Designing a minibinder for a DUF3077 protein

The starting design is a 92-residue minibinder that sits against a largely helical target, a DUF3077 domain-containing protein from Pseudomonadota. All structures and binding effects here are predicted by computer, not measured in a laboratory.

Target: MINPPLNKTLGVITFSTCGKQPNLHRLFRVNSGVPIRDALEHASELLHYSKMLALDAAMDKSADRYAWAAHYLGEMAKAVVDDLANGMLPNGVAEEGEGVGV

Starting design: GKSSDDYDFFKEAIDAAEDLDDPIEGPLESDDDDDEDEEILIAILRAVKKYWKRFEKINPSAFSSEDLGRLAVKLDELDDEIKAIIKFMKKS

In silico complex, binder last:
């Protein structure tokens, strides 16, 4: 009760890169507060369709849209997993590469 | 140039992930109930490690049919890991 359990998304992972170098941005963010089971179940659905589209793209290289759709769905699933991983990291060991706070 | 570097990186990432297949389903049995959250964390971190960090920068149009087939296998393996985590949490 004192600490909320690490069973929900943090909402810190962004994805879907847009813009032009060197000013790239990420358009979407994993929403915070989603129960981990629901988020993982949805990520599994995304991966299922991502796999099917990757296979479709492998069978028909003229349909570039299948490869892109597989990539986008995979990116969404990865963002969910990354967000959950950040919420479960031990204290004091977040992301070392950020350098925020100096 | 750049597409060639991304293509080589993607292929190396797939090959490296295939080399790490062996101990994924190793003995992750925990004797302690309080370690359940750590087991879930380790499984999630393992899944994140299988997803290469440059996935969001990949140009799918540059993949060959063989690379796309390998991608589908990797996506299926990640899905299997996630399903295992979900079943563990549901105890069903």
């Amino acid at each position: 009760m004192i600490n909320p359990p690490l069973n929900k998304t943090l909402g810190v992972i962004t994805f879907s890169t847009c813009g032009k170098q060197p000013n790239l941005h990420r358009l979407f963010r994993v929403n915070s507060g989603v129960p981990i089971r629901d988020a993982l179940e949805h990520a599994s659905e995304l991966l299922h369709y991502s796999k099917m589209l990757a296979l479709d793209a492998a069978m028909d290289k003229s349909a570039d849209r299948y490869a892109w759709a597989a990539h986008y769905l995979g990116e969404m699933a990865k963002a969910v997993v990354d967000d959950l991983a950040n919420g479960m990291l031990p204290n004091g060991v977040a992301e070392e590469g950020e350098g925020v706070g100096v | 140039g750049k597409s060639s570097d991304d293509y080589d990186f993607f292929k190396e990432a797939i090959d490296a992930a295939e080399d790490l297949d062996d101990p994924i389903e190793g003995p992750l049995e925990s004797d302690d109930d309080d370690d359940e959250d750590e087991e879930i964390l380790i499984a999630i971190l393992r899944a994140v490690k299988k997803y290469w960090k440059r996935f969001e920068k990949i140009n799918p149009s540059a993949f060959s049919s063989e690379d796309l087939g390998r991608l589908a296998v990797k996506l299926d393996e990640l899905d299997d890991e996630i399903k295992a985590i979900i079943k563990f949490m549901k105890k069903s």

The binder's helix 3 lies along the target from H71 to L89, and its helix 4 runs from target K61 to I36. The loop between them meets target D64, A67, W68 and H71. Every change is made in the binder, and each trial builds on, and is compared with, the best design so far.

Trial 1. Binder P60 rests on target A67, W68 and H71, and binder A72 on target L55. What does P60V/A72F do?

Prediction: The variant is expected to be a much weaker binder, with no reliable placement on the target. Valine lacks proline's backbone constraint, and phenylalanine may crowd a space that fits alanine.

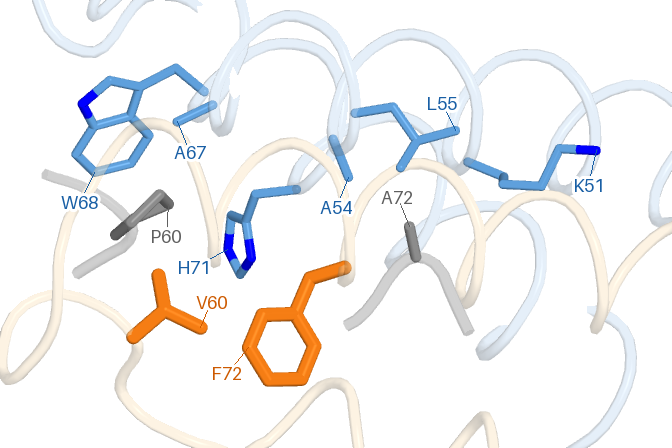
P60V/A72F on the earlier pose near target L55 and W68, with old side chains gray, new ones orange and target residues blue. Here and below, any dashes link polar atoms that lie close in one sampled model; the text goes by what most predictions agree on, which may be fewer bonds.

Trial 2. Binder S61 hydrogen-bonds to target D64 and W68, while binder A72 touches target L55. How does S61P/A72G fare?

Prediction: It comes out far behind, and its position is uncertain. Proline cannot donate a hydrogen bond, and glycine removes a methyl contact and tends to loosen helices; either could be responsible.

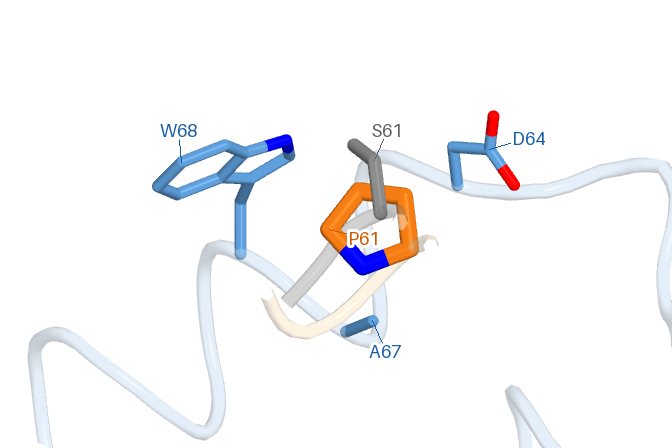
S61P beside target D64, A67 and W68.

Trial 3. Binder L75 lies against target S50 and K51, and binder L78 only grazes target L47. What follows from L75V/L78N?

Prediction: Predicted affinity decreases sharply, and no dependable complex emerges. Valine may be too short to reach the target, and both new residues favor helices less than leucine does.

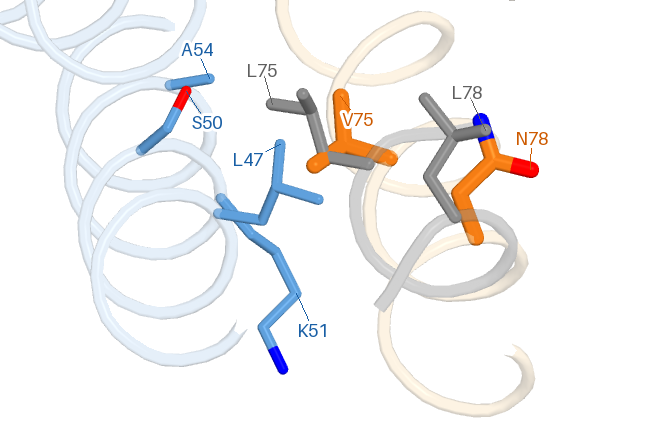
L75V/L78N near target L47, S50 and K51.

Trial 4. Binder V48 contacts target V81, and binder S65 sits on target A58, hydrogen-bonding to its backbone. What about V48Y/S65N?

Prediction: A much weaker binder is expected, without a clear binding pose. Both replacements are larger and may not fit where the helices approach closely.

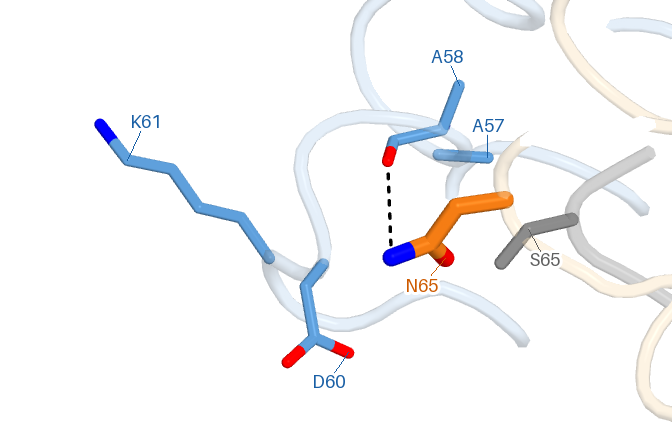
S65N near target A57, A58 and K61.

Trial 5. Binder K2 has no consistent target contact, and binder I40 touches target M88. What is the effect of K2N/I40F?

Prediction: Predicted affinity decreases. Neither new residue keeps a target contact, although binder E38 now meets target I2 and binder I82 meets target V81. Losing the nonpolar contact with the methionine is a plausible cost.

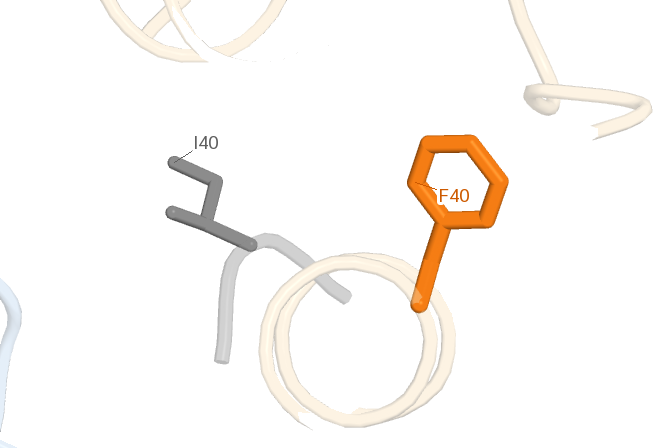
I40F, with the old binder laid onto the new pose and no target residue close enough to draw.

Trial 6. Binder L78 brushes target L47, and binder I86 rests on target L40 and E41. Where does L78D/I86L land?

Prediction: It comes out behind. Binder L86 keeps those contacts and adds target R37, while binder D78 remains marginal. Binder L45 gains target M88, and binder E56 forms a salt bridge with target K78. These gains do not explain the decline; aspartate may destabilize the binder's helix.

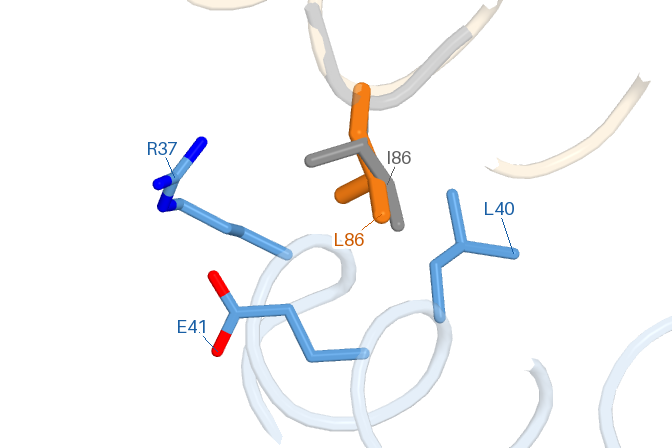
I86L beside target R37, L40 and E41.

Trial 7. Binder E56 forms a salt bridge with target R26 but lies near the like-charged target E75. Binder L75 touches target S50 and K51. What does E56Y/L75K bring?

Prediction: Predicted affinity falls steeply, and the binder finds no convincing position. Tyrosine removes the acid's attraction and repulsion alike, while lysine would put a positive charge beside target K51, a possible conflict.

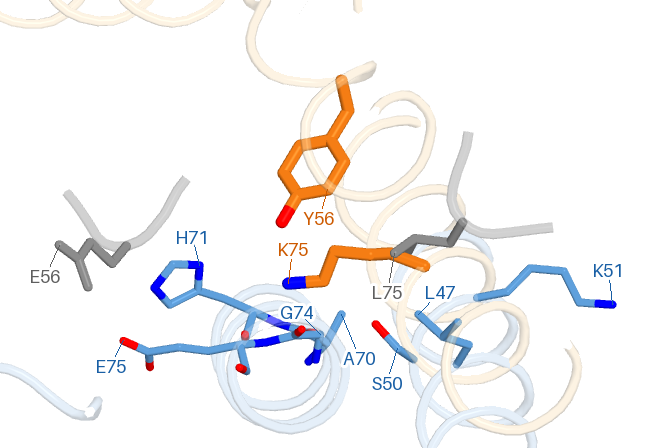
E56Y/L75K on the earlier pose near target K51, H71 and E75.

Trial 8. Binder L68 covers target A57, A58 and K61. Binder D79 hydrogen-bonds to target S44 and touches target L47. How does L68A/D79N compare?

Prediction: It trails far behind, with no trustworthy pose. Alanine would leave a nonpolar patch less covered, and neutral asparagine may accept the serine's hydrogen bond less strongly.

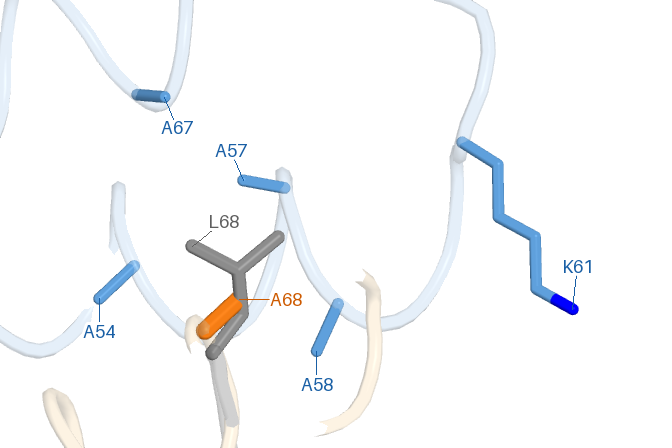
L68A near target A57, A58 and K61.

Trial 9. Binder W52 barely reaches target K78, and binder L75 sits on target S50 and K51. What happens with W52F/L75Y?

Prediction: The variant is expected to be a stronger binder and becomes the best design so far. Binder F52 settles against target K78. Binder Y75 keeps leucine's contacts, adds target L47, A54 and A70, and hydrogen-bonds to the backbone of that A70. Binder F55 loses target H71 and G74. Tyrosine seems to span the groove between target helices in a way valine or lysine might not, though the two changes cannot be credited separately.

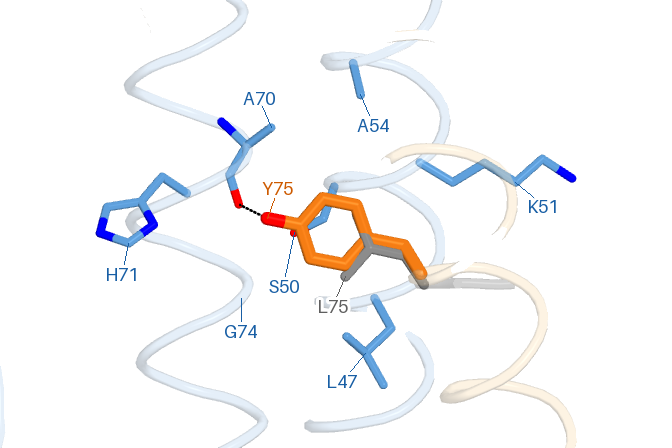
L75Y among target L47, S50, K51, A54 and A70.

Trial 10. Binder L45 now contacts target L84, A85 and M88, and binder R46 lies against target L89. What comes of L45A/R46I?

Prediction: It falls behind the best design so far. Binder A45 retains only target A85, and binder I46 makes no lasting contact. The shorter side chains probably leave this nonpolar surface underfilled.

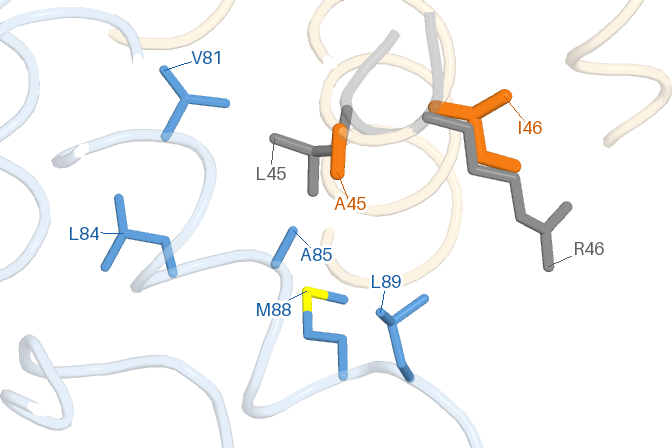
L45A/R46I near target L84, A85, M88 and L89.

Trial 11. Binder K49 touches target D82 and A85, and binder L68 touches target A57 and A58. How does K49E/L68F perform?

Prediction: A weaker binder is expected. Binder F68 adds target A67, binder I42 meets target M88, and binder E56 pairs with target K78. However, binder E49 puts a negative charge beside target D82, and that repulsion may outweigh the gains.

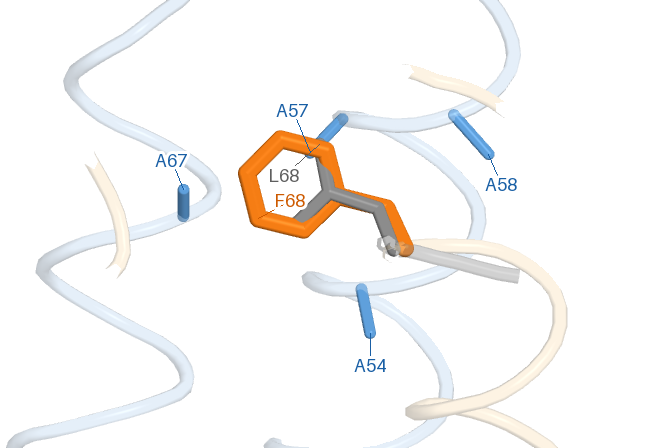
L68F beside target A57, A58 and A67.

Trial 12. Binder P60 sits on target A67, W68 and H71, and binder A72 now on target K51, A54 and L55. What does P60D/A72I do?

Prediction: Predicted affinity decreases greatly, leaving the pose unresolved. Aspartate is a poor substitute for a ring lying against aromatic residues, and branched isoleucine may hold the helices apart.

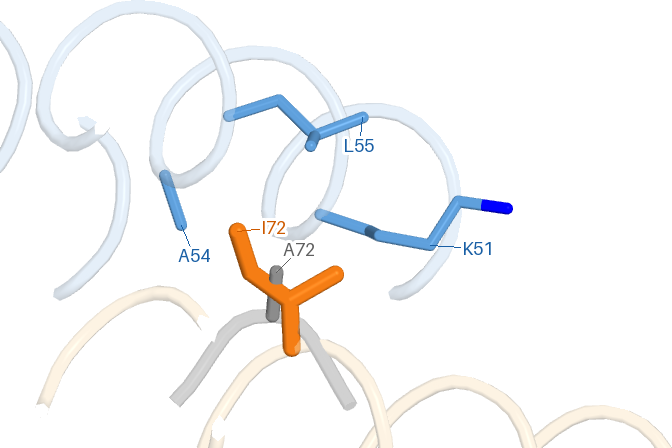
A72I beside target K51, A54 and L55.

Trial 13. Binder F52 leans on target K78, and binder A72 on target K51, A54 and L55. What about F52T/A72E?

Prediction: It comes out far behind, with no credible placement. Threonine gives up the ring, and glutamate brings bulk and charge to a tight spot. Alanine seems to fit position 72 well, although its replacements have always come with a second change.

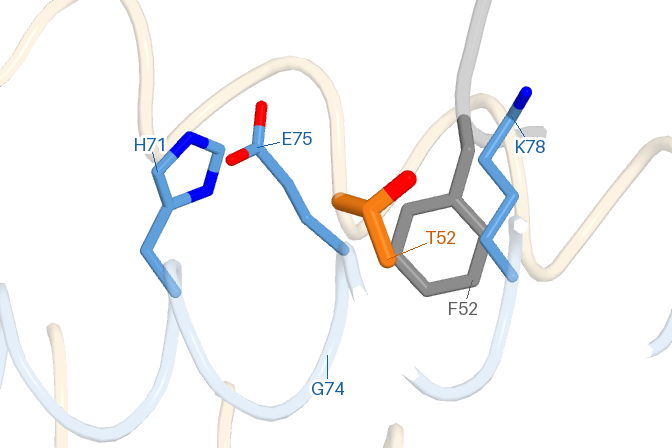
F52T on the earlier pose near target H71, G74 and K78.

Trial 14. Binder E38 touches target I2, and binder N59 skims target W68. What is the result of E38Q/N59T?

Prediction: Predicted affinity drops markedly. Neither new residue holds a target contact, and binder S61 loses its hydrogen bonds to target D64 and W68. Threonine may reshape the loop that positions this serine.

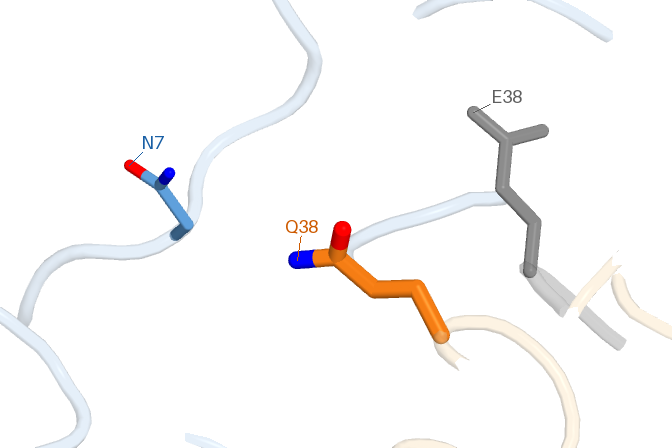
E38Q near target N7, with the old binder laid onto the new pose.

Trial 15. Binder L45 contacts target L84, A85 and M88, and binder D76 forms a salt bridge with target K51. How does L45V/D76E fare?

Prediction: It comes out ahead, and both changes are carried forward. Binder V45 and E76 preserve the old contacts. Binder M89 gains target L84, and binder E56 bridges to target K78, as it also did in some variants that fell behind. Valine may fit more snugly while keeping contacts that alanine lost, and the longer glutamate may reach the lysine more easily.

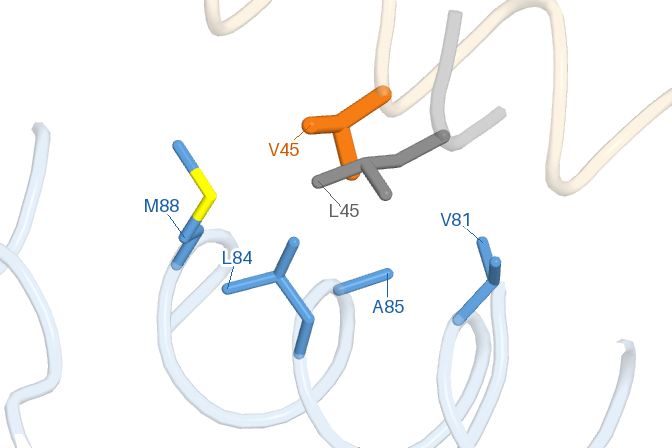
L45V beside target L84, A85 and M88.

Trial 16. Binder V48 meets target V81, and binder K49 now lies against target A85 and E96. What follows from V48I/K49A?

Prediction: Predicted affinity decreases. Binder I48 keeps target V81, but binder A49 only grazes the surface and binder M89 loses target L84. Lysine's reach and charge may be missed in this acidic neighborhood.

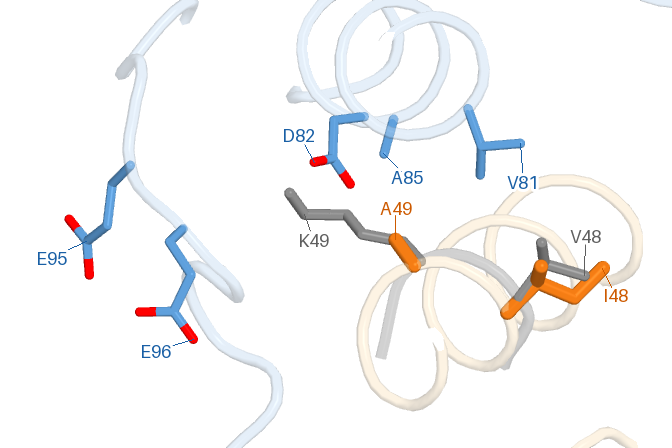
V48I/K49A near target V81, D82, A85 and E96.

Trial 17. Binder I42 touches target I2, and binder L78 just reaches target L47. Where does I42M/L78M land?

Prediction: It is expected to be a much weaker binder. Binder M42 adds target M88, and binder M78 stays peripheral. Elsewhere, binder V45 loses target L84 and binder I58 loses target H71. The flexible methionines may shift the binder's packing, though the contacts hardly explain so large a decline.

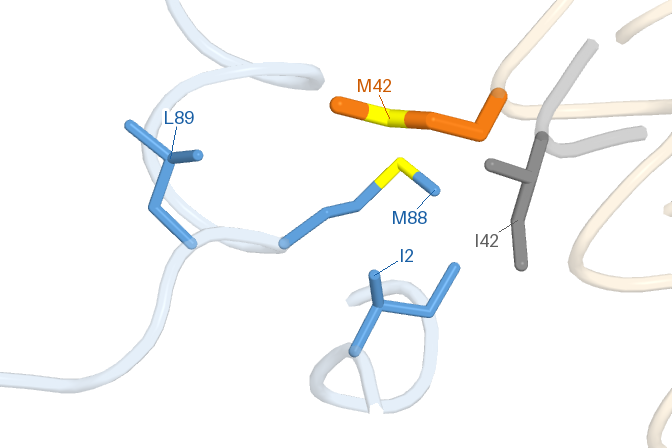
I42M near target I2, M88 and L89.

Trial 18. Binder E76 pairs with target K51, and binder I82 contacts target L40, S44, L47 and V81. What does E76G/I82V do?

Prediction: The variant comes out behind. Glycine gives up the salt bridge, and valine no longer reaches target V81. Binder L78 gains target L47, but binder Y75 loses it, and binder K90 loses target R37. Lost charge pairing and looser packing probably both contribute.

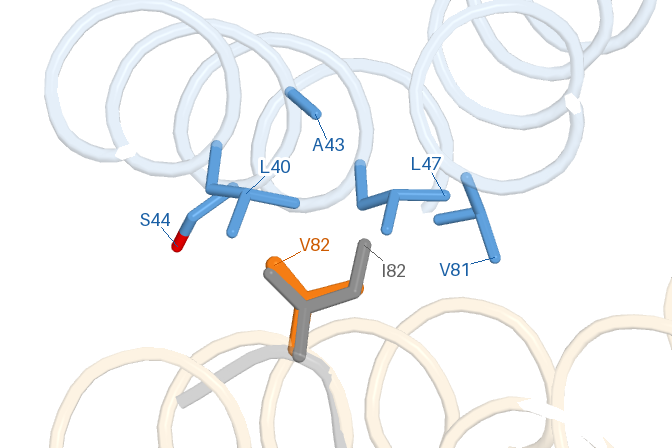
I82V near target L40, S44, L47 and V81.

Trial 19. Binder K49 rests on target A85 and E96, and binder E76 forms a salt bridge with target K51. What happens with K49R/E76I?

Prediction: Predicted affinity decreases sharply. Binder R49 keeps target A85 and bridges to target D82, while binder I76 touches target K51 without pairing with its charge. Binder F52 loses target V81, and binder M89 loses target L84. As with glycine, the missing acid at position 76 is a likely cost, though arginine may also contribute.

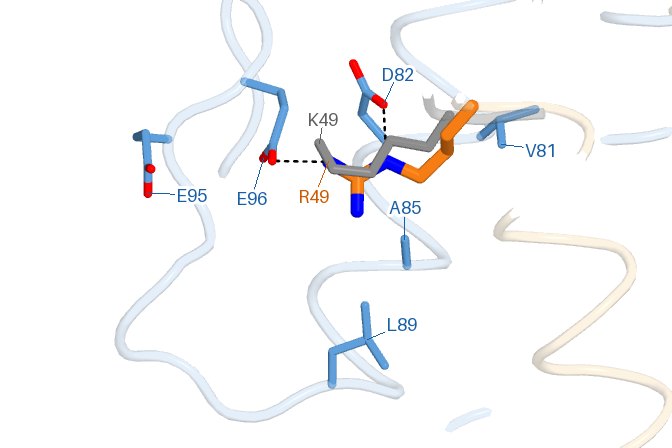
K49R near target D82, A85 and E96.

The best design overall comes from trial 15 and carries L45V/W52F/L75Y/D76E. It is predicted to be a much stronger binder than the start, with a confidently modelled interface.

Final design: GKSSDDYDFFKEAIDAAEDLDDPIEGPLESDDDDDEDEEILIAIVRAVKKYFKRFEKINPSAFSSEDLGRLAVKYEELDDEIKAIIKFMKKS

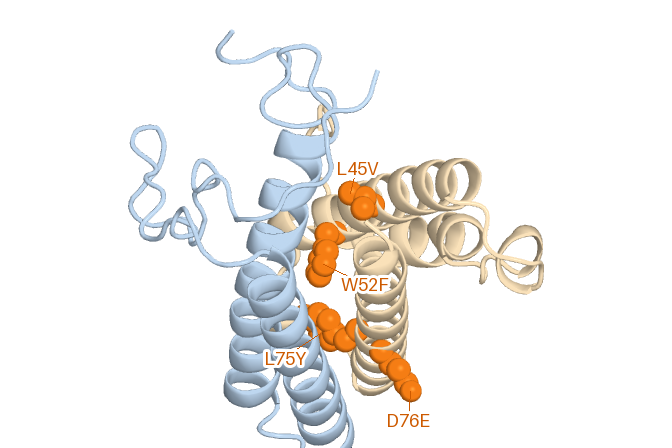
The whole final complex, with the target pale blue, the binder pale orange and side chains that differ from the start as orange spheres.

Because changes came in pairs, preferences at single positions remain inferences. On binder helix 4, the predictions favor tyrosine at 75, reaching from target L47 to the backbone of target A70, and an acid at 76 facing target K51. They also favor keeping a small alanine at 72, leucine at 68 over target A57 and A58, aspartate at 79 by target S44, and isoleucines at 82 and 86 over target L40.

On binder helix 3, they favor valines at 45 and 48 against the target surface from V81 to M88, lysine at 49, and phenylalanine at 52 against target K78 and V81. Binder P60 and S61 appear to anchor the loop at target W68, with binder S65 bonding to the backbone of target A58.

The predictions argue against crowding these close contacts, trimming nonpolar side chains until they lose their partners, or disturbing the loop. They also disfavor an acid beside target D82 and the loss of the acid facing target K51.